# Designing a minibinder against a Tle3 phospholipase domain

The target is a Tle3 domain-containing protein from Gammaproteobacteria, a phospholipase effector of the type VI secretion system. The sequence used may cover only one domain.

Target sequence: LFLWLHIQHMNPTNDRQVYACPPRPYYVVAALRLAKLVAAIRSKQADVPVTIVCHSQGNMIGMAAAFLGDQLDPVTDAAGKTGRCVADNYVLC

Starting binder, 90 residues: SREERLRRIAEEAIRRVLEQFPDVEDAGGHIYIDVLDLDDGDEPELIVVLQAAGGHIILIPFSVDDDDDDEAIDIIADAAIEAIRRVRSQ

Structure prediction before any mutation:
């Protein structure tokens, strides 16, 4: 069975949560790397449909990548088209 | 190594997807493992990449910090199968 489009509504920043949990600095690094991968894809073809499928801890990485990618400047491909460094769909499992 | 574990998990998941959709490659789709290396000093991460028919690119970023390889294989395979079905139903 596959859990469709369950977006867990959580406090979006780690610094707002009350509980102490293990540091998640690798979420930020992994999220930025994923956003840069989307940027690299769009630098080749800005309008290509991209879907990111997340699972378990990857859900947090995918959501962070969408946020960070949205903050990056759009990229321009060789045809002169521009695209944002965000995938078109994020499937949260 | 962690990279070897990631590759084995991803390859088994890909094998299951191809068993269910043996025509993916004939329809112009590709399923492969890619390396996410951003030259930032960290070790490369592996991702499963599906290029489905119709030009869709599906990325399944994966970490093996989970303790159970069989569960990870099932999750990745099921996610990939569902993504292919979704693309084909459009």
């Amino acid at each position: 069975l596959f859990l469709w489009l369950h977006i867990q509504h959580m406090n979006p920043t780690n610094d707002r949560q009350v509980y102490a949990c293990p540091p998640r600095p690798y979420y930020v690094v992994a999220a930025l790397r994923l956003a840069k991968l989307v940027a690299a894809i769009r630098s080749k073809q800005a309008d290509v449909p991209v879907t990111i499928v997340c699972h378990s801890q990857g859900n947090m990485i995918g959501m962070a990548a969408a946020f960070l990618g949205d903050q990056l400047d759009p990229v321009t491909d060789a045809a002169g088209k521009t695209g944002r460094c965000v995938a078109d769909n994020y499937v949260l499992c | 190594s962690r990279e070897e574990r990631l590759r084995r998990i991803a390859e088994e998941a890909i094998r299951r997807v191809l068993e269910q959709f043996p025509d993916v490659e004939d329809a112009g789709g590709h399923i492969y493992i890619d390396v996410l290396d951003l030259d930032d000093g960290d070790e490369p991460e592996l991702i499963v990449v599906l290029q489905a028919a119709g030009g869709h690119i599906i990325l399944i970023p994966f970490s093996v910090d989970d303790d159970d390889d069989d569960e990870a294989i099932d999750i990745i395979a099921d996610a990939a199968i569902e993504a292919i079905r979704r693309v084909r139903s459009q």

The site on the target includes a helical stretch from Tyr26 to Ile41, a loop and strand from Val48 to His55, and a helical segment holding Gln57 and Ile61. Nothing here has been tested at the bench, so all structures and changes in affinity are computed predictions.

The starting binder has no reliably predicted position on the target. Each round edits the running best and is compared with it, and edits carry forward only when predicted affinity increases.

## Binder strand 3 and the loop after strand 1

Round 1 changes Leu38 to Phe in the loop and Phe62 to Ala in strand 3. Predicted affinity stays about the same. The binder cannot be placed with confidence before or after, so this says little about either position.

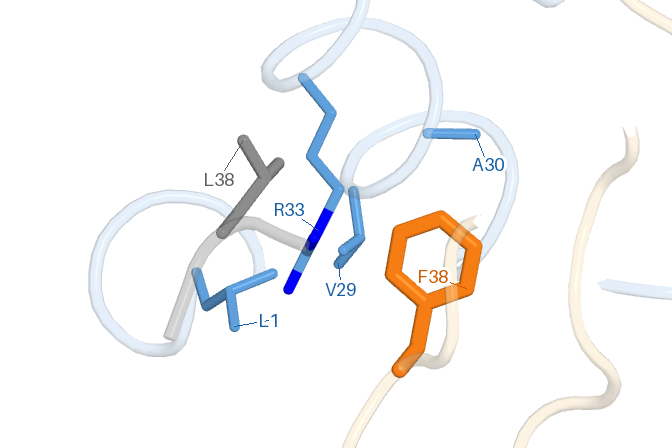
Leu38 to Phe near target Leu1, Val29, Ala30 and Arg33, with the old binder laid onto the new pose, the old side chain gray, the new one orange and target residues blue. Throughout, dashed lines are the polar contacts of just the one model drawn; the description keeps to bonds found in a majority of the models.

Round 2 pairs Ile58 to Asn in strand 3 with Arg86 to Leu in helix 3, and predicted affinity decreases. Asn favors strands less than Ile does, which might matter, but there are no dependable contacts to explain the result.

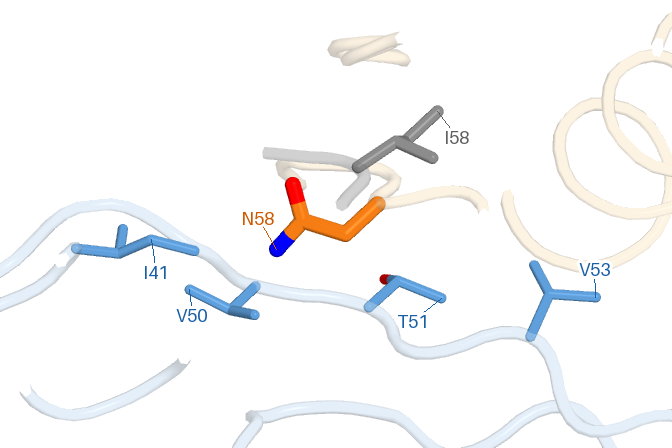
Ile58 to Asn, with target Ile41, Val50, Thr51 and Val53.

In round 3, Glu43 to Lys in a loop comes with Leu59 to Pro in strand 3. Predicted affinity decreases, and the pose remains uncertain. Proline lacks the backbone NH used in strand pairing, making it a plausible cause, though the charge reversal could contribute.

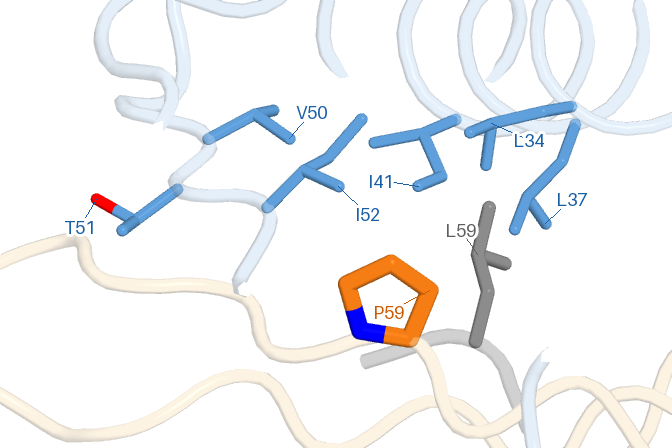
Leu59 to Pro, with target Leu34, Leu37, Thr51 and Ile52.

Round 4 tries Leu36 to Glu in the loop and Gly55 to Ile in strand 3, leaving predicted affinity essentially unchanged. Without a settled pose, neither side chain can be assigned a partner.

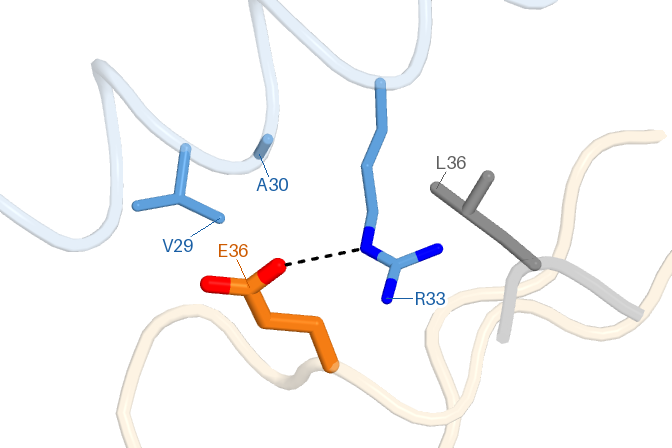
Leu36 to Glu near target Val29, Ala30 and Arg33, with the old binder laid onto the new pose.

Round 5 makes one edit, Leu59 to Ile. Predicted affinity increases, giving a new running best, and the binder now has a defined pose. Ile59 packs against target Leu37 and Ile52, while its backbone hydrogen-bonds to that of target Thr51 and Val53. Binder strand 3 thus pairs with the target's strand. Ile branches at its beta carbon and favors an extended backbone, so it probably supports this pairing better than Leu, whereas Pro would disrupt it.

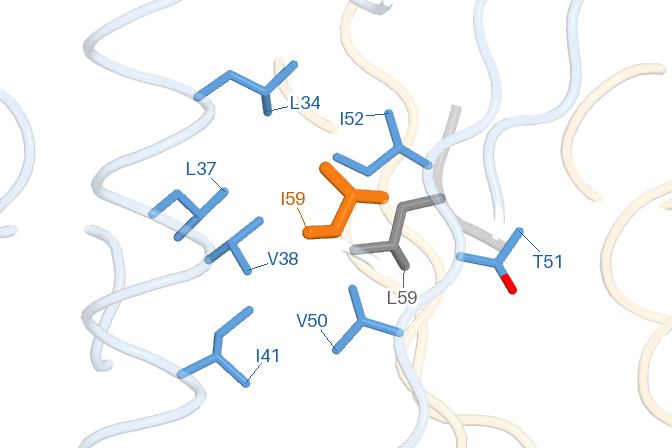
Leu59 to Ile, with target Leu34, Leu37, Thr51 and Ile52.

Round 6 combines Asp23 to Glu in helix 2 with Ser63 to Val in strand 3. Predicted affinity increases, and both are kept. Position 23 has no lasting target contact in either form. Ser63 only grazes target Gln57, while Val63 packs against it. A larger, strand-favoring side chain is the likelier source of the gain, but the edits are not tested separately.

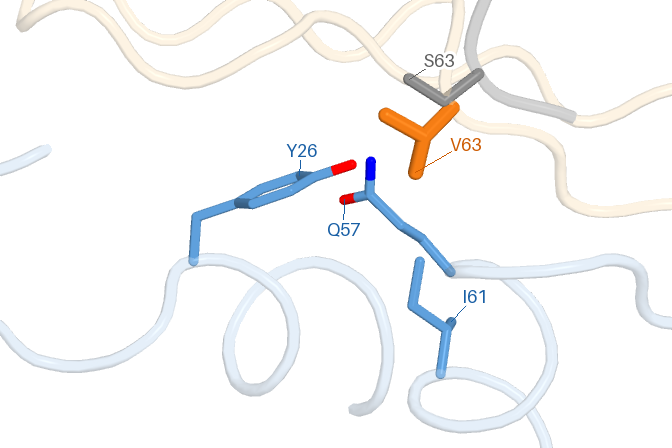
Ser63 to Val, with target Tyr26, Gln57 and Ile61.

Round 7 brings Gln51 to Met in strand 2 and Ile58 to Phe in strand 3. Predicted affinity holds roughly level. Met51 loses a faint contact with target Leu1, and Phe58 rests on target Thr51, which Ile58 only brushed. The pose shifts, adding packing against target Phe2, Leu5 and Val53 but separating binder Asp42 from target Tyr26 and binder His56 from target Val50. The gains and losses appear to cancel.

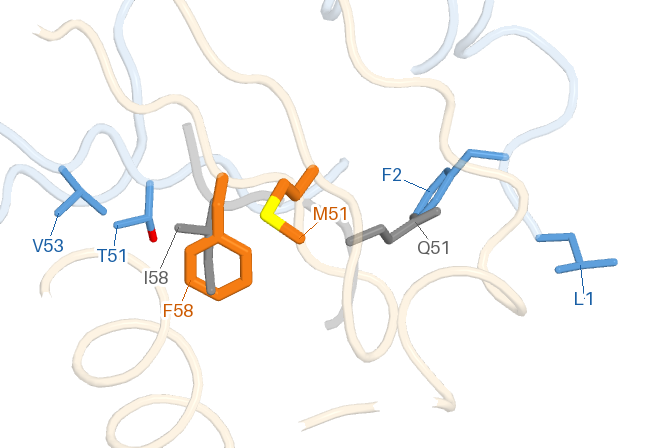
Ile58 to Phe and Gln51 to Met, with target Leu1, Phe2, Thr51 and Val53.

Round 8 changes Ile57 to Val and Pro61 to Leu, both in strand 3, and predicted affinity decreases sharply. Val57 keeps its predecessor's packing on target Ile41 and Val48 and its backbone bonds to Pro49 and Thr51, and adds Val50. Leu61 leaves the proline's partners, target Leu34 and Ile52, for Cys54, Gly58 and Ile61, and gains backbone bonds to Val53 and His55. However, the pose moves and binder Ile59 loses target Leu37. Drawing away from the helix leucines may cost more than the new bonds supply.

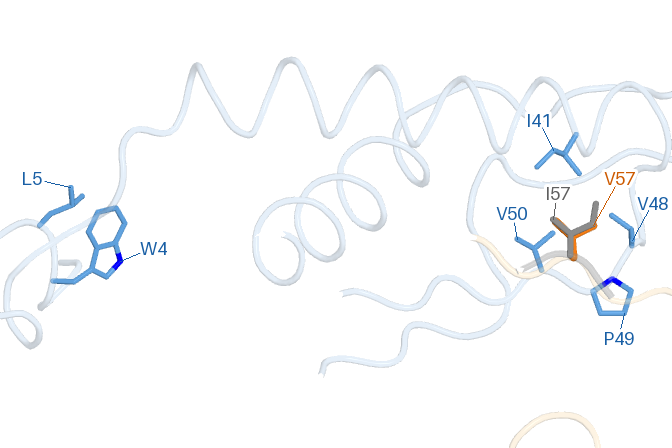
Ile57 to Val, with target Ile41, Val48, Pro49 and Val50.

## Binder strands 1 and 2 and the target's helical face

Round 9 has three edits: Arg7 to Phe in helix 1, Leu36 to Lys in the loop and Gly55 to Ser in strand 3. The decrease in predicted affinity is large. Position 7 stays off the target, and Ser55 skims target Val48 and Pro49 as Gly did. Lys36 retains the leucine's contact with target Arg33 and adds Pro12, but brings two positive charges together. Binder Asp42 also loses target Tyr26, and binder His56 loses Val50. Repulsion is one possible cause among several.

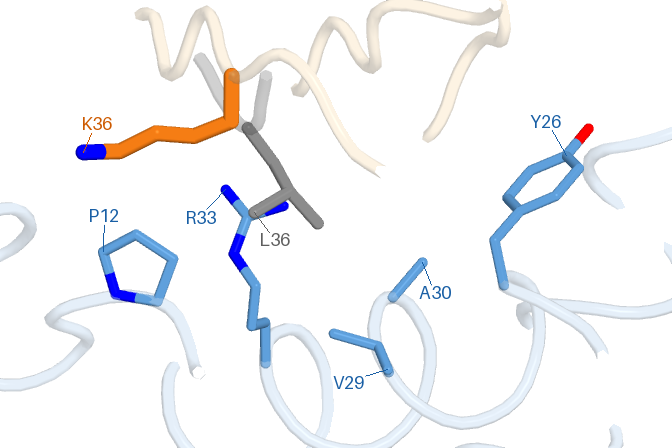
Leu36 to Lys, with target Pro12, Tyr26, Ala30 and Arg33.

Round 10 tests Asp34 to Ile alone, in strand 1. Predicted affinity decreases steeply. Asp34 has no steady partner here, whereas Ile34 packs on target Ile7 and Leu37, and in the shifted pose binder Tyr32 reaches target Leu3. The added contacts do not explain the loss, although Ile may favor a poorer overall placement.

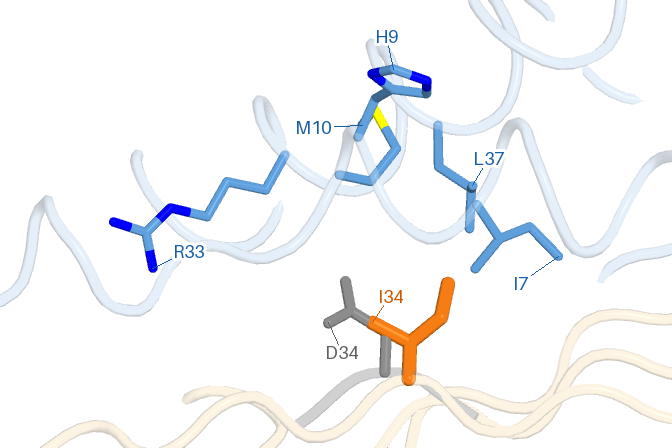
Asp34 to Ile, with target Ile7, Met10, Arg33 and Leu37.

Round 11 changes Glu45 to Val in strand 2, plus Ile60 to Val and Pro61 to Val in strand 3. Predicted affinity increases, and all three join the running best. Val45 keeps the contact with target Ala30 and adds Ile61, replacing a charge beside nonpolar residues. Position 60 still only grazes target Val53. Val61 keeps target Leu34, trades Ile52 for Ile61, and bonds to the backbone of Val53, as the restored NH allows.

Binder Ile59 loses target Leu37 here too, so that loss alone cannot explain round 8. Unlike Leu61, Val61 extends the pairing while staying on target Leu34, which may be the difference, though no edit is isolated.

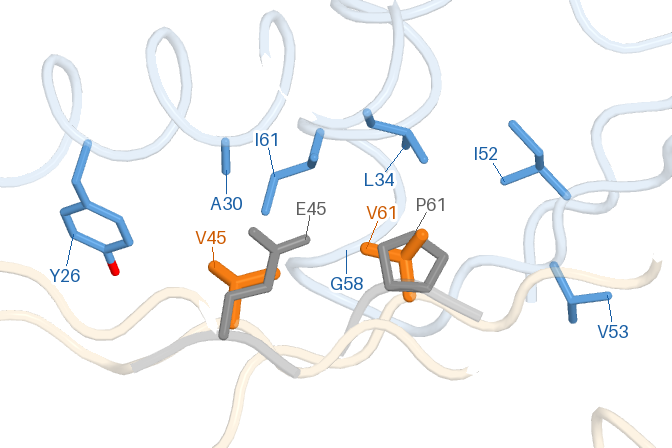
Pro61 to Val and Glu45 to Val, with target Ala30, Leu34, Val53 and Ile61.

Round 12 pairs Asp34 to Ile with Asp39 to Gly in the loop, and predicted affinity decreases markedly. In the current running best, Asp34 forms a salt bridge with target Arg33. Ile34 exchanges it for packing on target Met10 and Leu37, while position 39 stays out of contact. Binder Glu43 and Val45 gain contacts with target Tyr26, to no net benefit. Since Ile34 also fares badly in round 10, with no bridge to lose, the bridge is unlikely to be the whole explanation.

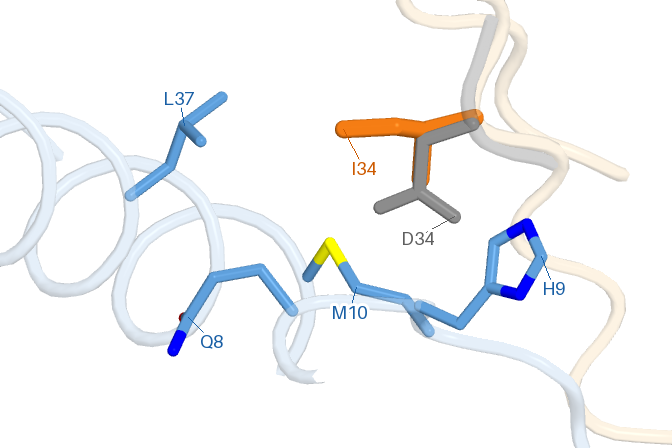
Asp34 to Ile near target Gln8, His9, Met10 and Leu37, with the old binder laid onto the new pose.

## Around target His55

Round 13 changes only Phe62 to Glu, in strand 3. Predicted affinity decreases greatly. Phe62 packs against target His55, and with Glu the binder no longer has a reliable pose. A flexible, charged side chain probably cannot replace the ring's broad nonpolar surface. The neutral result with Ala62 in round 1 came before there was a defined interface to lose.

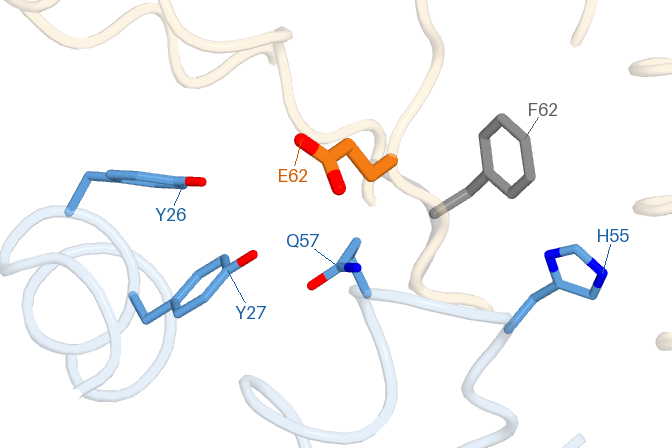
Phe62 to Glu, with target Tyr26, Tyr27, His55 and Gln57.

Round 14 combines Phe62 to Glu with Ile75 to Arg in helix 3, for another large decrease in predicted affinity. Both original residues pack on target His55, and the pose becomes uncertain once they are charged. Glu62 does this by itself, so all that can be said of Arg75 is that it offers no rescue.

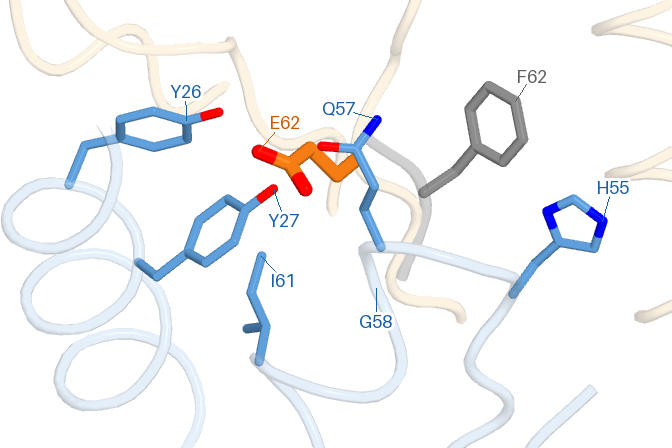
Phe62 to Glu near target Tyr27, His55, Gln57 and Ile61, with the variant laid onto the earlier design's pose.

## The binder loop and target Tyr26 and Arg33

Round 15 makes Val17 to Ala in helix 1 and Asp42 to Gly in the loop. Predicted affinity decreases by a wide margin. Asp42 lies against target Tyr26, which Gly42 scarcely reaches. Binder Glu43 and Val45 pick up that tyrosine, and binder Ile59 gains target Leu34, without offsetting the loss. Position 17 has no steady target contact, so a looser loop or weaker packing within the binder could be responsible.

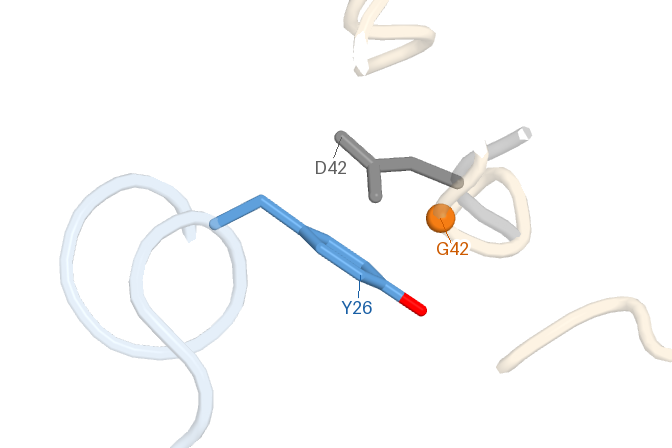
Asp42 to Gly, with target Tyr26.

Round 16 takes Ala10 to Thr in helix 1, together with Asp34 to Ile and Asp39 to Gly. Predicted affinity again decreases sharply. Positions 10 and 39 stay off the target, and Ile34 swaps the bridge to target Arg33 for packing on Leu37. The pose shifts, and binder Val61 gains a backbone bond to target His55. Every variant with Ile34 has fared poorly despite its new nonpolar contacts.

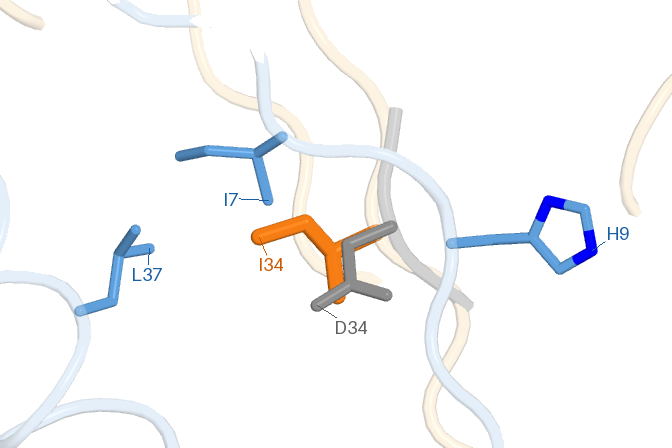
Asp34 to Ile near target Ile7, His9 and Leu37, with the old binder laid onto the new pose.

Round 17 changes Asp34 to Thr and, in the loop, Asp37 to Pro. Predicted affinity increases, and the pair is kept. Thr34 barely reaches target Arg33, so the salt bridge is dispensable in this combination. Pro37 packs on target Tyr26, whereas Asp37 had no regular partner. As the pose shifts, binder Ile33, Val35 and Val63 gain target Leu37, Ala30 and Tyr27 respectively, while binder Leu36 and Leu38 release Ala30 and Tyr26. Proline rings sit well against aromatic rings, and the stiffer loop may help seat strand 1.

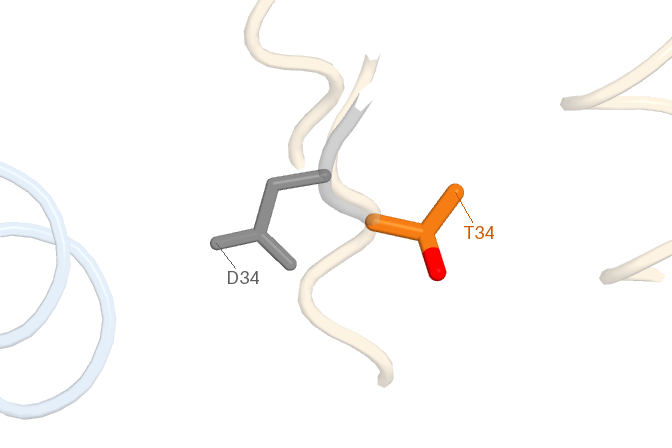
Asp34 to Thr, with the old binder laid onto the new pose and no target residue near enough to draw.

Round 18 tests Pro37 to Asp with Thr34 left in place, and predicted affinity decreases steeply. Position 37 loses target Tyr26, and binder Ile33 and Val35 lose their packing on the helix. New contacts from binder Leu36 to target Arg33 and binder Leu38 to Val29 do not compensate. This isolates the proline's importance and suggests it organizes its neighbors as well as making its own contact.

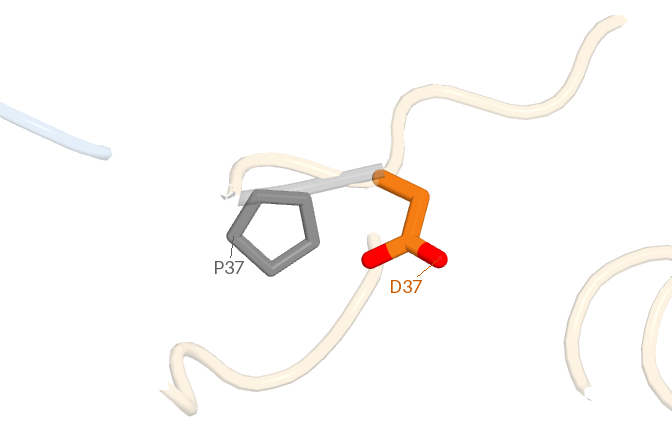
Pro37 to Asp, with the old binder laid onto the new pose and no target residue near enough to draw.

## What this target wants from a binder

The best design overall comes from round 17, with a confidently modelled interface and predicted affinity far above the start. It carries Glu23, Thr34, Pro37, Val45, Ile59, Val60, Val61 and Val63.

Final sequence: SREERLRRIAEEAIRRVLEQFPEVEDAGGHIYITVLPLDDGDEPVLIVVLQAAGGHIIIVVFVVDDDDDDEAIDIIADAAIEAIRRVRSQ

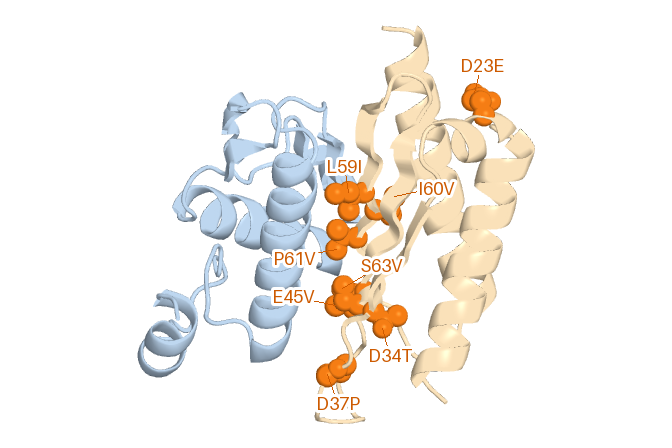
The final complex, with the target pale blue, the binder pale orange and side chains that differ from the start as orange spheres.

The predictions favor a binder strand paired with target Pro49, Thr51 and Val53 through the backbones of binder Ile57, Ile59 and Val61. Beta-branched nonpolar side chains suit these positions, which between them cover target Leu34, Ile41, Val48, Val50, Ile52 and Ile61. At one end, binder His56 packs on target Pro49 and Val50 and hydrogen-bonds to Thr51. At the other, binder Phe62 and Ile75 cover target His55, binder Val63 meets Tyr27 and Gln57, and binder Glu43 hydrogen-bonds to Gln57.

Against the target's helical face, the predictions favor nonpolar packing from binder Ile33, Val35, Val45 and Ile47, with Pro37 on target Tyr26. They disfavor Ile at binder position 34, Asp in place of Pro37, and Glu at 62. Pro59, Leu61, Lys36 and Gly42 are also suspect, though each appears only alongside other edits. Extra contacts alone are a poor guide, and the predicted gains come with edits that appear to support the strand pairing and the packing beside it.